Designing a nanobody against Protein Bdm

How does a binder grip a surface that mixes acidic and hydrophobic side chains? The largely helical site on Protein Bdm (biofilm-dependent modulation protein) poses this problem: carboxylates need water or polar partners, while their nonpolar neighbours favor burial.

Target sequence: MFTYYSANTSTAQPALVHAIEQGLRAERGAVTEDDILMELTKWVEATDNDILSDIYQQTINYVVSGQHASL

Starting nanobody (VHH): QVQLVESGGGSVQAGGSLRLSCVASGDIDSIRLMGWFRQAPGKEREGVAALITRKRKPYYADSVKGRFTVSLDNAKNTVYLQMNSLKPEDTALYYCAAGRILVINLDNTDYVDYWGQGTQVTVSA

Modelled complex:
């Protein structure tokens, strides 16, 4: 379990990771960190919106820092 | 598997220029990020520049911004590092790096999937 914060760039990362994880788990049953990172990678590549790109990249950094795994 | 082969290192005087090359071969389509790290004697390896290969979007360490340029030639599967206005502090072993994940934290090597052997750059005062 992890805690959501209101929508600003410093608190968006846990909510986004949770949403990705839940979507992948519903689709595939099990989710690895690599699955989450690959989804975020594809999202960075697909967007021309610099704000979204920054959010996705910060989310990658959040996942690789290990803060995601506080369940 | 991906293999990375660097070239272009050497010795120059401060203020000089060098261009490093890194040729990638093998499973090229798996690579999403390419870049350069460097390691000076007695220091930890640090990121210098990175490029999102599919967008050709570059990122630089603050210490090299405005002096170094990373670029990609898709036809040759080659990433370049143009180094201008070189300083003695740039002296290091420079490594080409590639990854399948867009980890653009220039201090984090845990997600680098492939490394070259390194090429020495020496900048004398």
């Amino acid at each position: 379990m992890f805690t959501y914060y209101s929508a600003n760039t410093s608190t968006a990362q846990p909510a986004l990771v949770h949403a990705i994880e839940q979507g992948l788990r519903a689709e595939r049953g099990a989710v690895t960190e690599d699955d989450i990172l690959m989804e975020l990678t594809k999202w960075v590549e697909a967007t021309d919106n610099d704000i979204l790109s920054d959010i996705y990249q910060q989310t990658i950094n959040y996942v690789v820092s290990g803060q995601h795994a506080s369940l | 598997q991906v293999q990375l082969v660097e070239s272009g290192g050497g010795s120059v005087q401060a203020g000089g220029s060098l261009r490093l090359s890194c040729v990638a071969s093998g499973d090229i389509d798996s690579i999403r990020l390419m870049g350069w790290f460097r390691q000076a004697p007695g220091k930890e390896r640090e990121g210098v520049a990175a490029l999102i290969t599919r967008k050709r979007k570059p990122y630089y360490a603050d210490s090299v911004k405005g002096r170094f340029t990373v670029s990609l030639d898709n036809a040759k599967n080659t990433v370049y590092l143009q180094m201008n206005s070189l300083k003695p502090e740039d002296t290091a072993l420079y490594y080409c790096a590639a990854g399948r994940i867009l980890v653009i934290n220039l201090d984090n090597t845990d997600y680098v999937d492939y490394w070259g052997q390194g090429t020495q750059v020496t900048v004398s005062a």

All structures and binding outcomes here are computed, and only experiments could confirm them. Numbering runs sequentially along each chain rather than following an antibody scheme. Each edit is made to the working design, the best nanobody so far.

1. What does I101V do in CDR3? It is predicted to improve binding and enters the working design. Isoleucine rests against target L37, whereas valine meets both L37 and M38. Binder Y59 loses its hydrogen bond to target Q57. The shorter side chain may sit more comfortably against the helix.

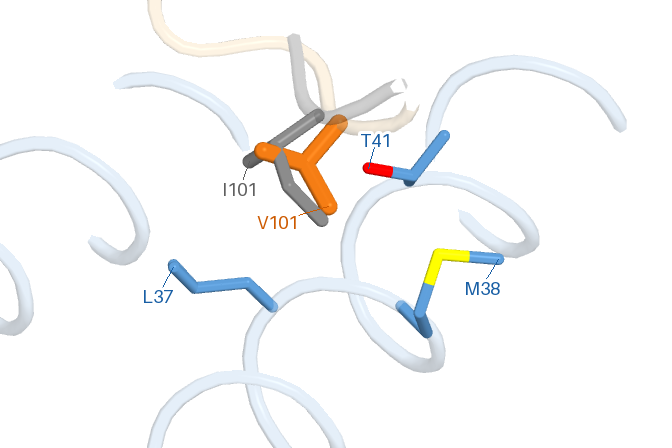
I101V, with the old side chain in gray, the new one in orange, and target L37, M38 and T41 in blue. Dashes in these pictures mark polar contacts in a single prediction; a bond that most other predictions lack is treated as absent in the text.

2. How does N105L, also in CDR3, fare? Predicted binding is about the same, so N105 stays. Asparagine only grazes target N61, and leucine only grazes N61 and V64, probably too lightly for its hydrophobic surface to matter.

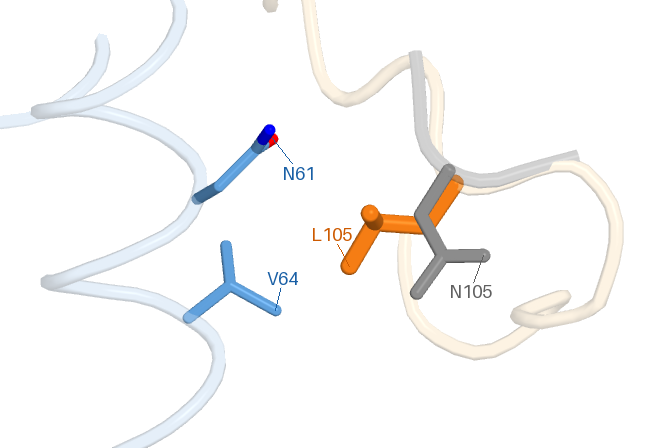
N105L beside target N61 and V64.

3. What follows when L102N puts an amide into CDR3? The edit is expected to reduce affinity and is dropped. Leucine lies against target T41 and V44, with its backbone hydrogen-bonded to T41. Asparagine keeps the T41 contacts and adds a backbone bond to target Q57, but leaves V44. A polar side chain seems ill suited to this spot.

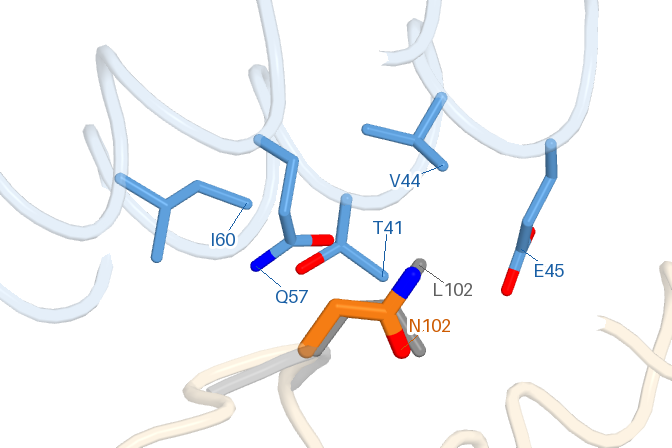
L102N among target T41, V44 and Q57.

4. And L102V, at the same position? It is predicted to be tolerated, without a gain, and leucine remains. Valine also keeps target T41 and loses V44, while binder Y59 takes over from I104 against target Q57 and hydrogen-bonds to it. This suggests that asparagine's polarity matters more than its missing V44 contact.

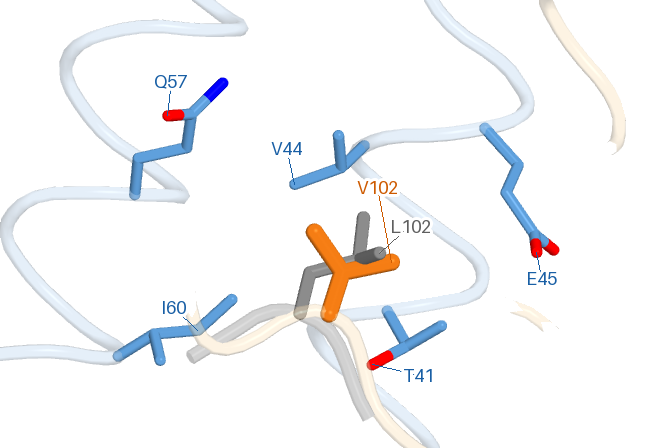
L102V among target T41, V44 and Q57.

5. What is the effect of I52D in CDR2? This design is inferior by the score and is set aside. Isoleucine merely brushes target V44, while aspartate places a negative charge near target E45. Repulsion between the acids is the likely cost.

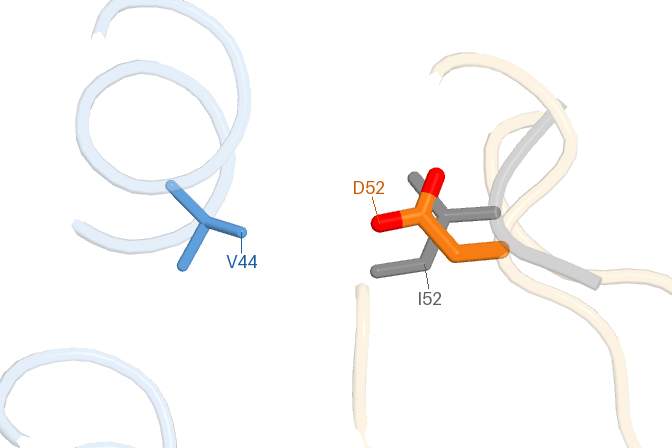
I52D shown with target V44.

6. How does an acid fare in CDR3, with N105E? Expected affinity is essentially unchanged, and the edit is not kept. Where asparagine skims target N61, glutamate skims N61 and V64. The position appears too peripheral to distinguish an amide, a hydrocarbon and an acid.

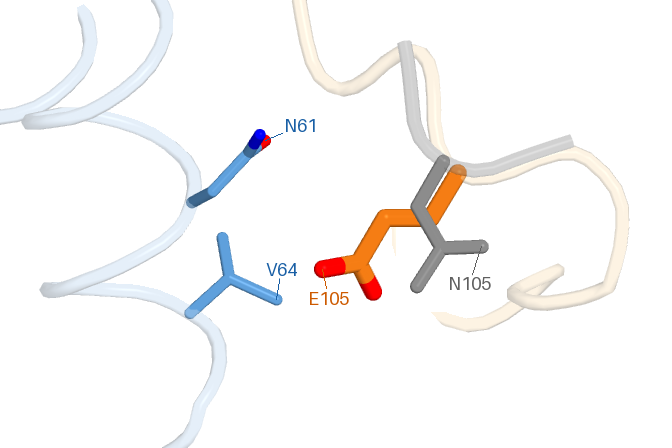
N105E beside target N61 and V64.

7. What comes of enlarging a CDR3 side chain with V103W? It is predicted to impair binding, so valine stays. Both residues press against target V64. The design even gains hydrogen bonds from binder Y59 to target Q57 and from the binder's N105 backbone to target N61. The contacts do not explain the decline.

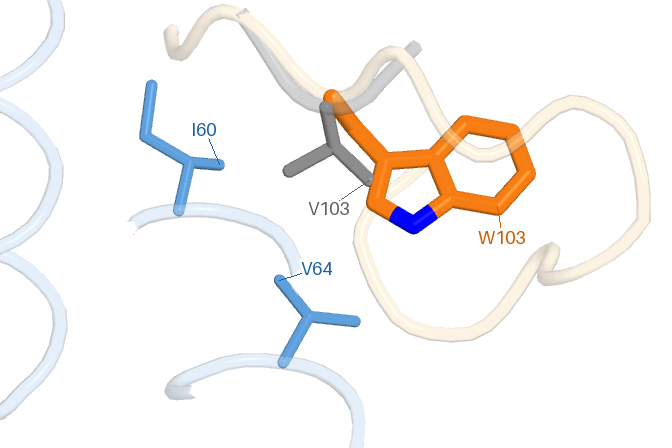
V103W with target I60 and V64.

8. What about shortening a CDR2 side chain with I52A? The result is superior by the score and becomes the working design. Alanine gives up the faint touch on target V44 and has no stable partner. Binder Y111 now leans on target E33, while binder R54 loses its salt bridge to target E45 and binder I104 leaves target Q57. Less bulk may let the loops settle differently, though the cause is unclear.

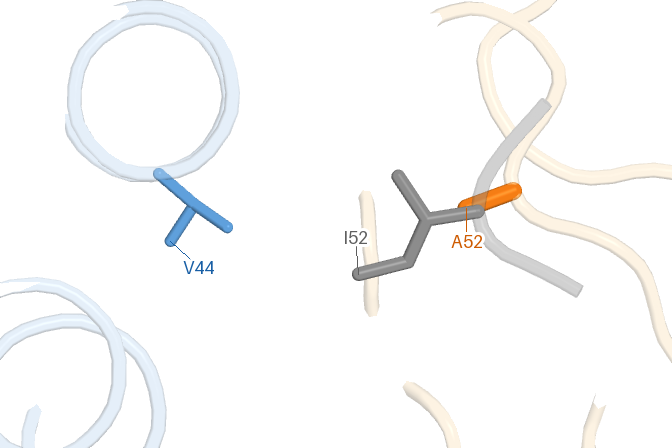
I52A shown with target V44.

9. What does V101D do in CDR3? It is predicted to be damaging and is discarded. Aspartate retains valine's contact with target L37, loses M38 and sits close to target D34. As at binder position 52, like charges probably repel.

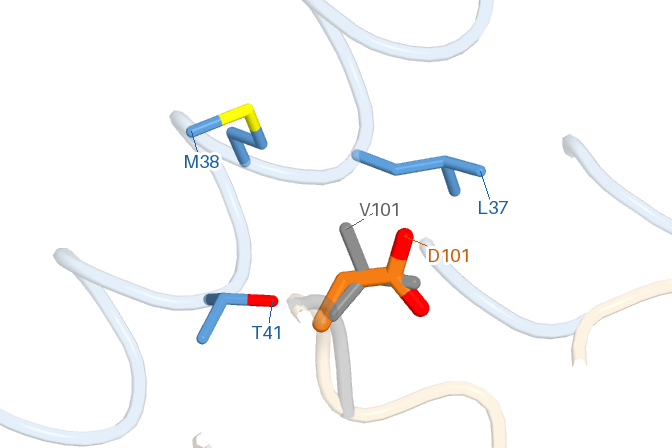
V101D with target L37, M38 and T41.

10. How does the corresponding amide, V101N, compare? It is predicted to be tolerated but no better, so valine is retained. Asparagine likewise holds target L37 without M38, and binder V103 now reaches L37 too. Since asparagine and aspartate have similar shapes, charge is the likelier source of aspartate's penalty.

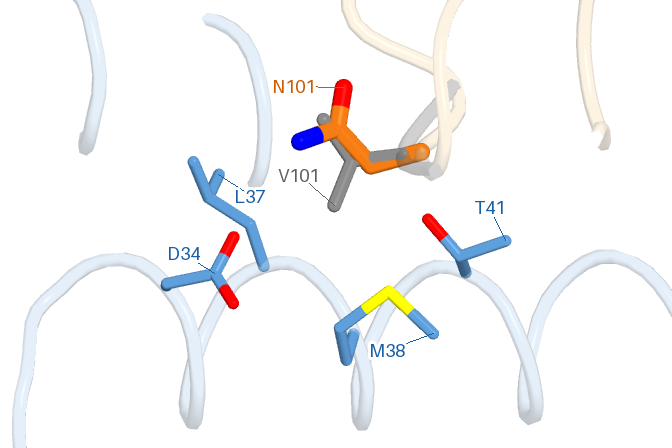
V101N with target D34, L37 and M38.

11. What happens in CDR1 with R32G? It is expected to reduce affinity sharply and is rejected. Arginine lies along target T41 and E45 and forms a salt bridge with E45, which glycine scarcely reaches. Binder R54 regains its own bridge to E45, apparently without making up the loss.

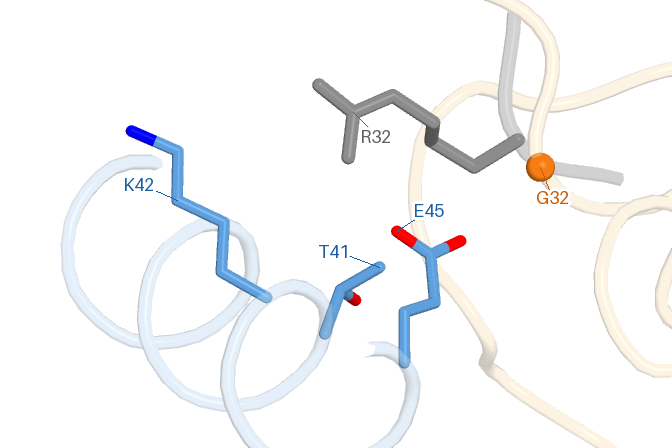
R32G with target T41, K42 and E45.

12. Where does K55Y, in CDR2, leave the design? It is far inferior by the score, and lysine stays. Lysine hydrogen-bonds to the backbone of target V44 and T47 and rests on E45. Tyrosine lies against V44 and E45 without those bonds, and binder Y111 stops packing against target E33. Backbone carbonyls at a helix end suit a positive donor, which may explain why packing is a poor substitute.

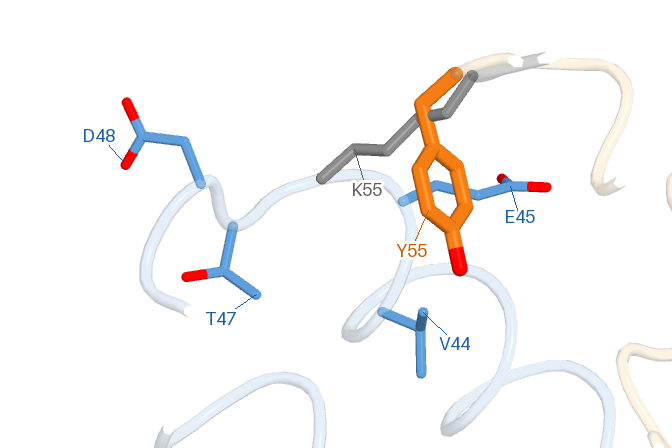
K55Y near target V44, E45 and T47.

13. What does L102P bring to CDR3? It is predicted to be severely damaging and is not adopted. In the working design, leucine contacts target T41 and V44, and its backbone bonds to T41 and Q57. With proline, the complex cannot be modelled reliably. Proline lacks an amide hydrogen and restricts the backbone, so it could disrupt this arrangement.

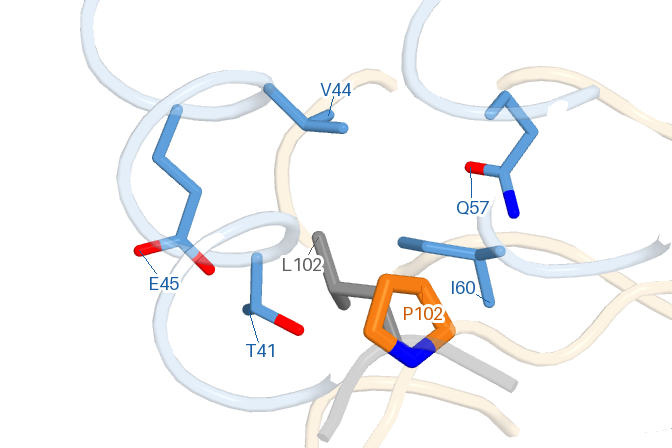
L102P with target T41, V44 and Q57.

14. What about a positive charge there, with L102R? The edit is predicted to impair binding greatly and is dropped. Arginine preserves leucine's contacts and adds a hydrogen bond to target Q57, though binder Y111 loses its packing against target E33. The contacts hardly account for so large a fall; partly burying a long, charged side chain might.

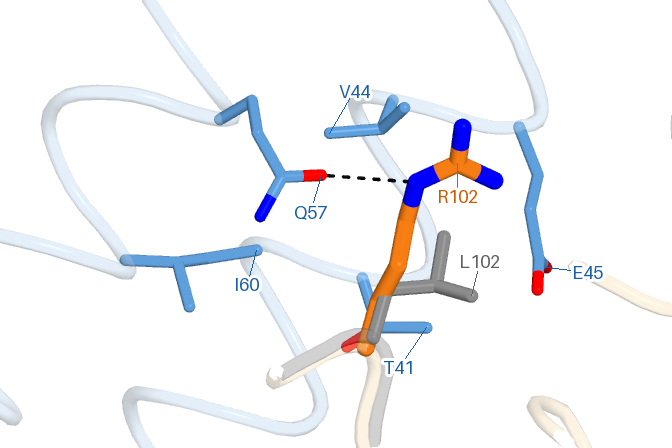
L102R among target T41, V44 and Q57.

15. How does exchanging basic residues with K55R affect CDR2? The design is about level by the score, so lysine remains. Arginine bonds to the backbone of target E45 and T47, rather than V44 and T47, and forms a salt bridge with target D48. Either positive donor seems to serve.

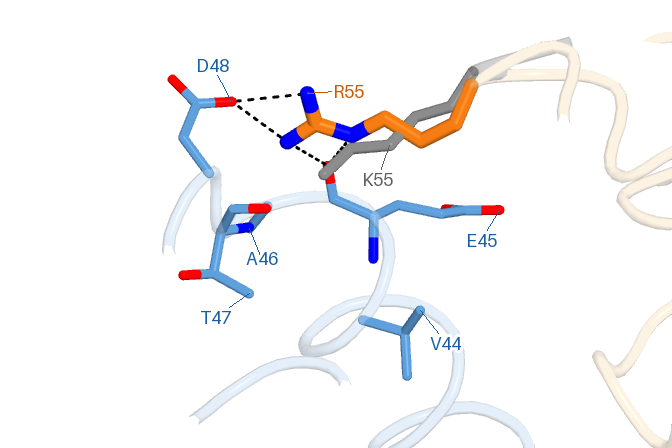
K55R near target V44, E45, T47 and D48.

16. What does an aromatic ring do in CDR3, with L102Y? It is expected to reduce affinity substantially, and leucine is kept. Tyrosine shows the same packing against target T41 and V44 and the same backbone bonds, so the contacts offer no explanation. Taken together, the variants here suggest a need for a modestly sized aliphatic residue with a free backbone amide.

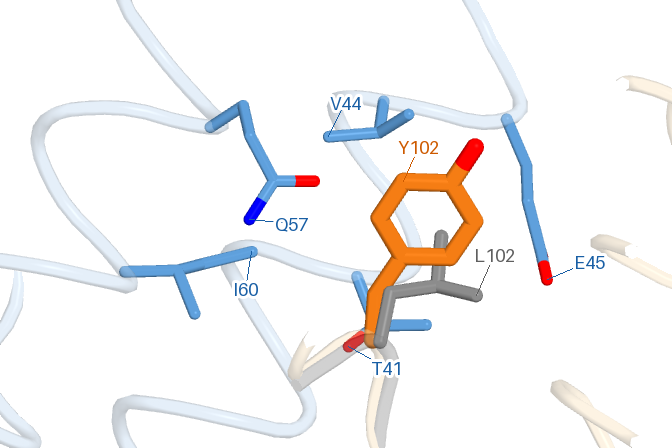
L102Y among target T41, V44 and Q57.

17. How does R32N fare in CDR1? It is predicted to impair binding, so arginine stays. Asparagine still meets target T41 but loses both the packing and the salt bridge with E45. The penalty is milder than glycine's, perhaps because the T41 contact survives.

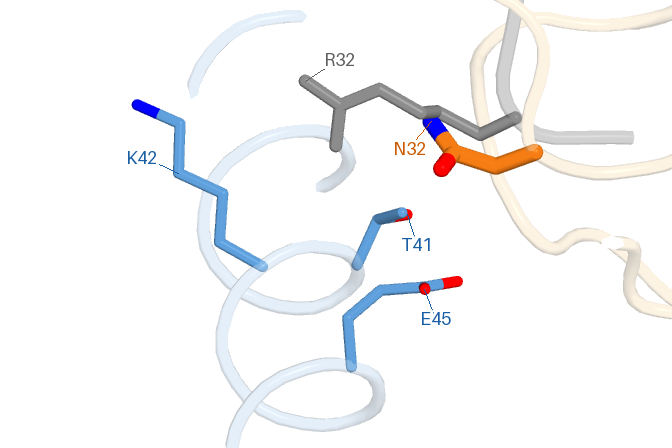
R32N with target T41, K42 and E45.

18. What follows from V101F in CDR3? It is expected to enhance affinity and joins the working design. Phenylalanine keeps valine's contacts with target L37 and M38 and extends to D34. Its broad, uncharged ring plausibly covers more of the helix without repelling that acid.

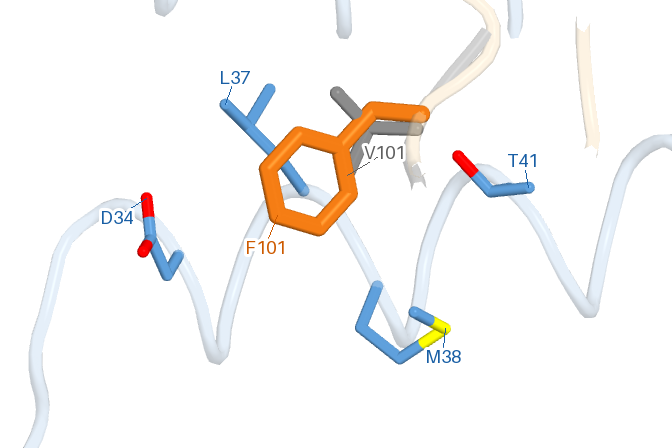
V101F with target D34, L37 and M38.

The best design overall is I52A+I101F, which is far superior to the starting nanobody by the score and has a confidently predicted interface.

Final sequence: QVQLVESGGGSVQAGGSLRLSCVASGDIDSIRLMGWFRQAPGKEREGVAALATRKRKPYYADSVKGRFTVSLDNAKNTVYLQMNSLKPEDTALYYCAAGRFLVINLDNTDYVDYWGQGTQVTVSA

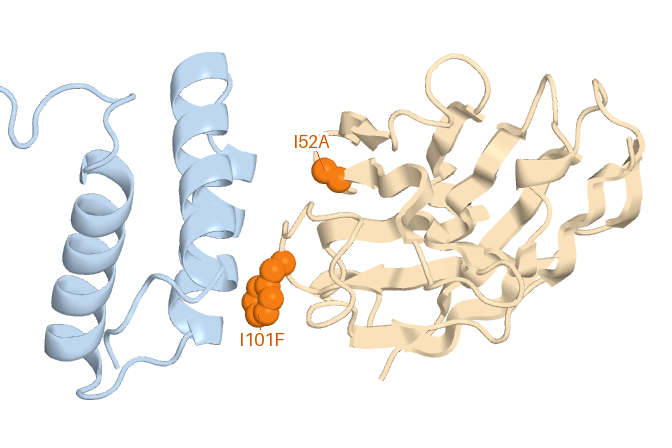
The whole final complex, with the target in pale blue, the binder in pale orange and the side chains that differ from the start as orange spheres.

What does this target want from a binder? The predictions favor positive side chains around a nonpolar CDR3 core. Binder R32 pairs with target E45, and lysine or arginine at binder position 55 bonds to the backbone around target T47. Binder R100 and Y111 also engage target D34 and E33, respectively, though neither is tested by an edit.

In the core, the predictions favor phenylalanine at 101 over target D34, L37 and M38, leucine or valine at 102 against target T41, and valine rather than tryptophan at 103 against target V64. Elsewhere on the binder, small alanine is preferred at 52, while 105 accepts varied chemistry. The predictions argue against acids at 52 or 101, against removing the positive side chains at 32 or 55, and against proline, polar or bulky residues at 102.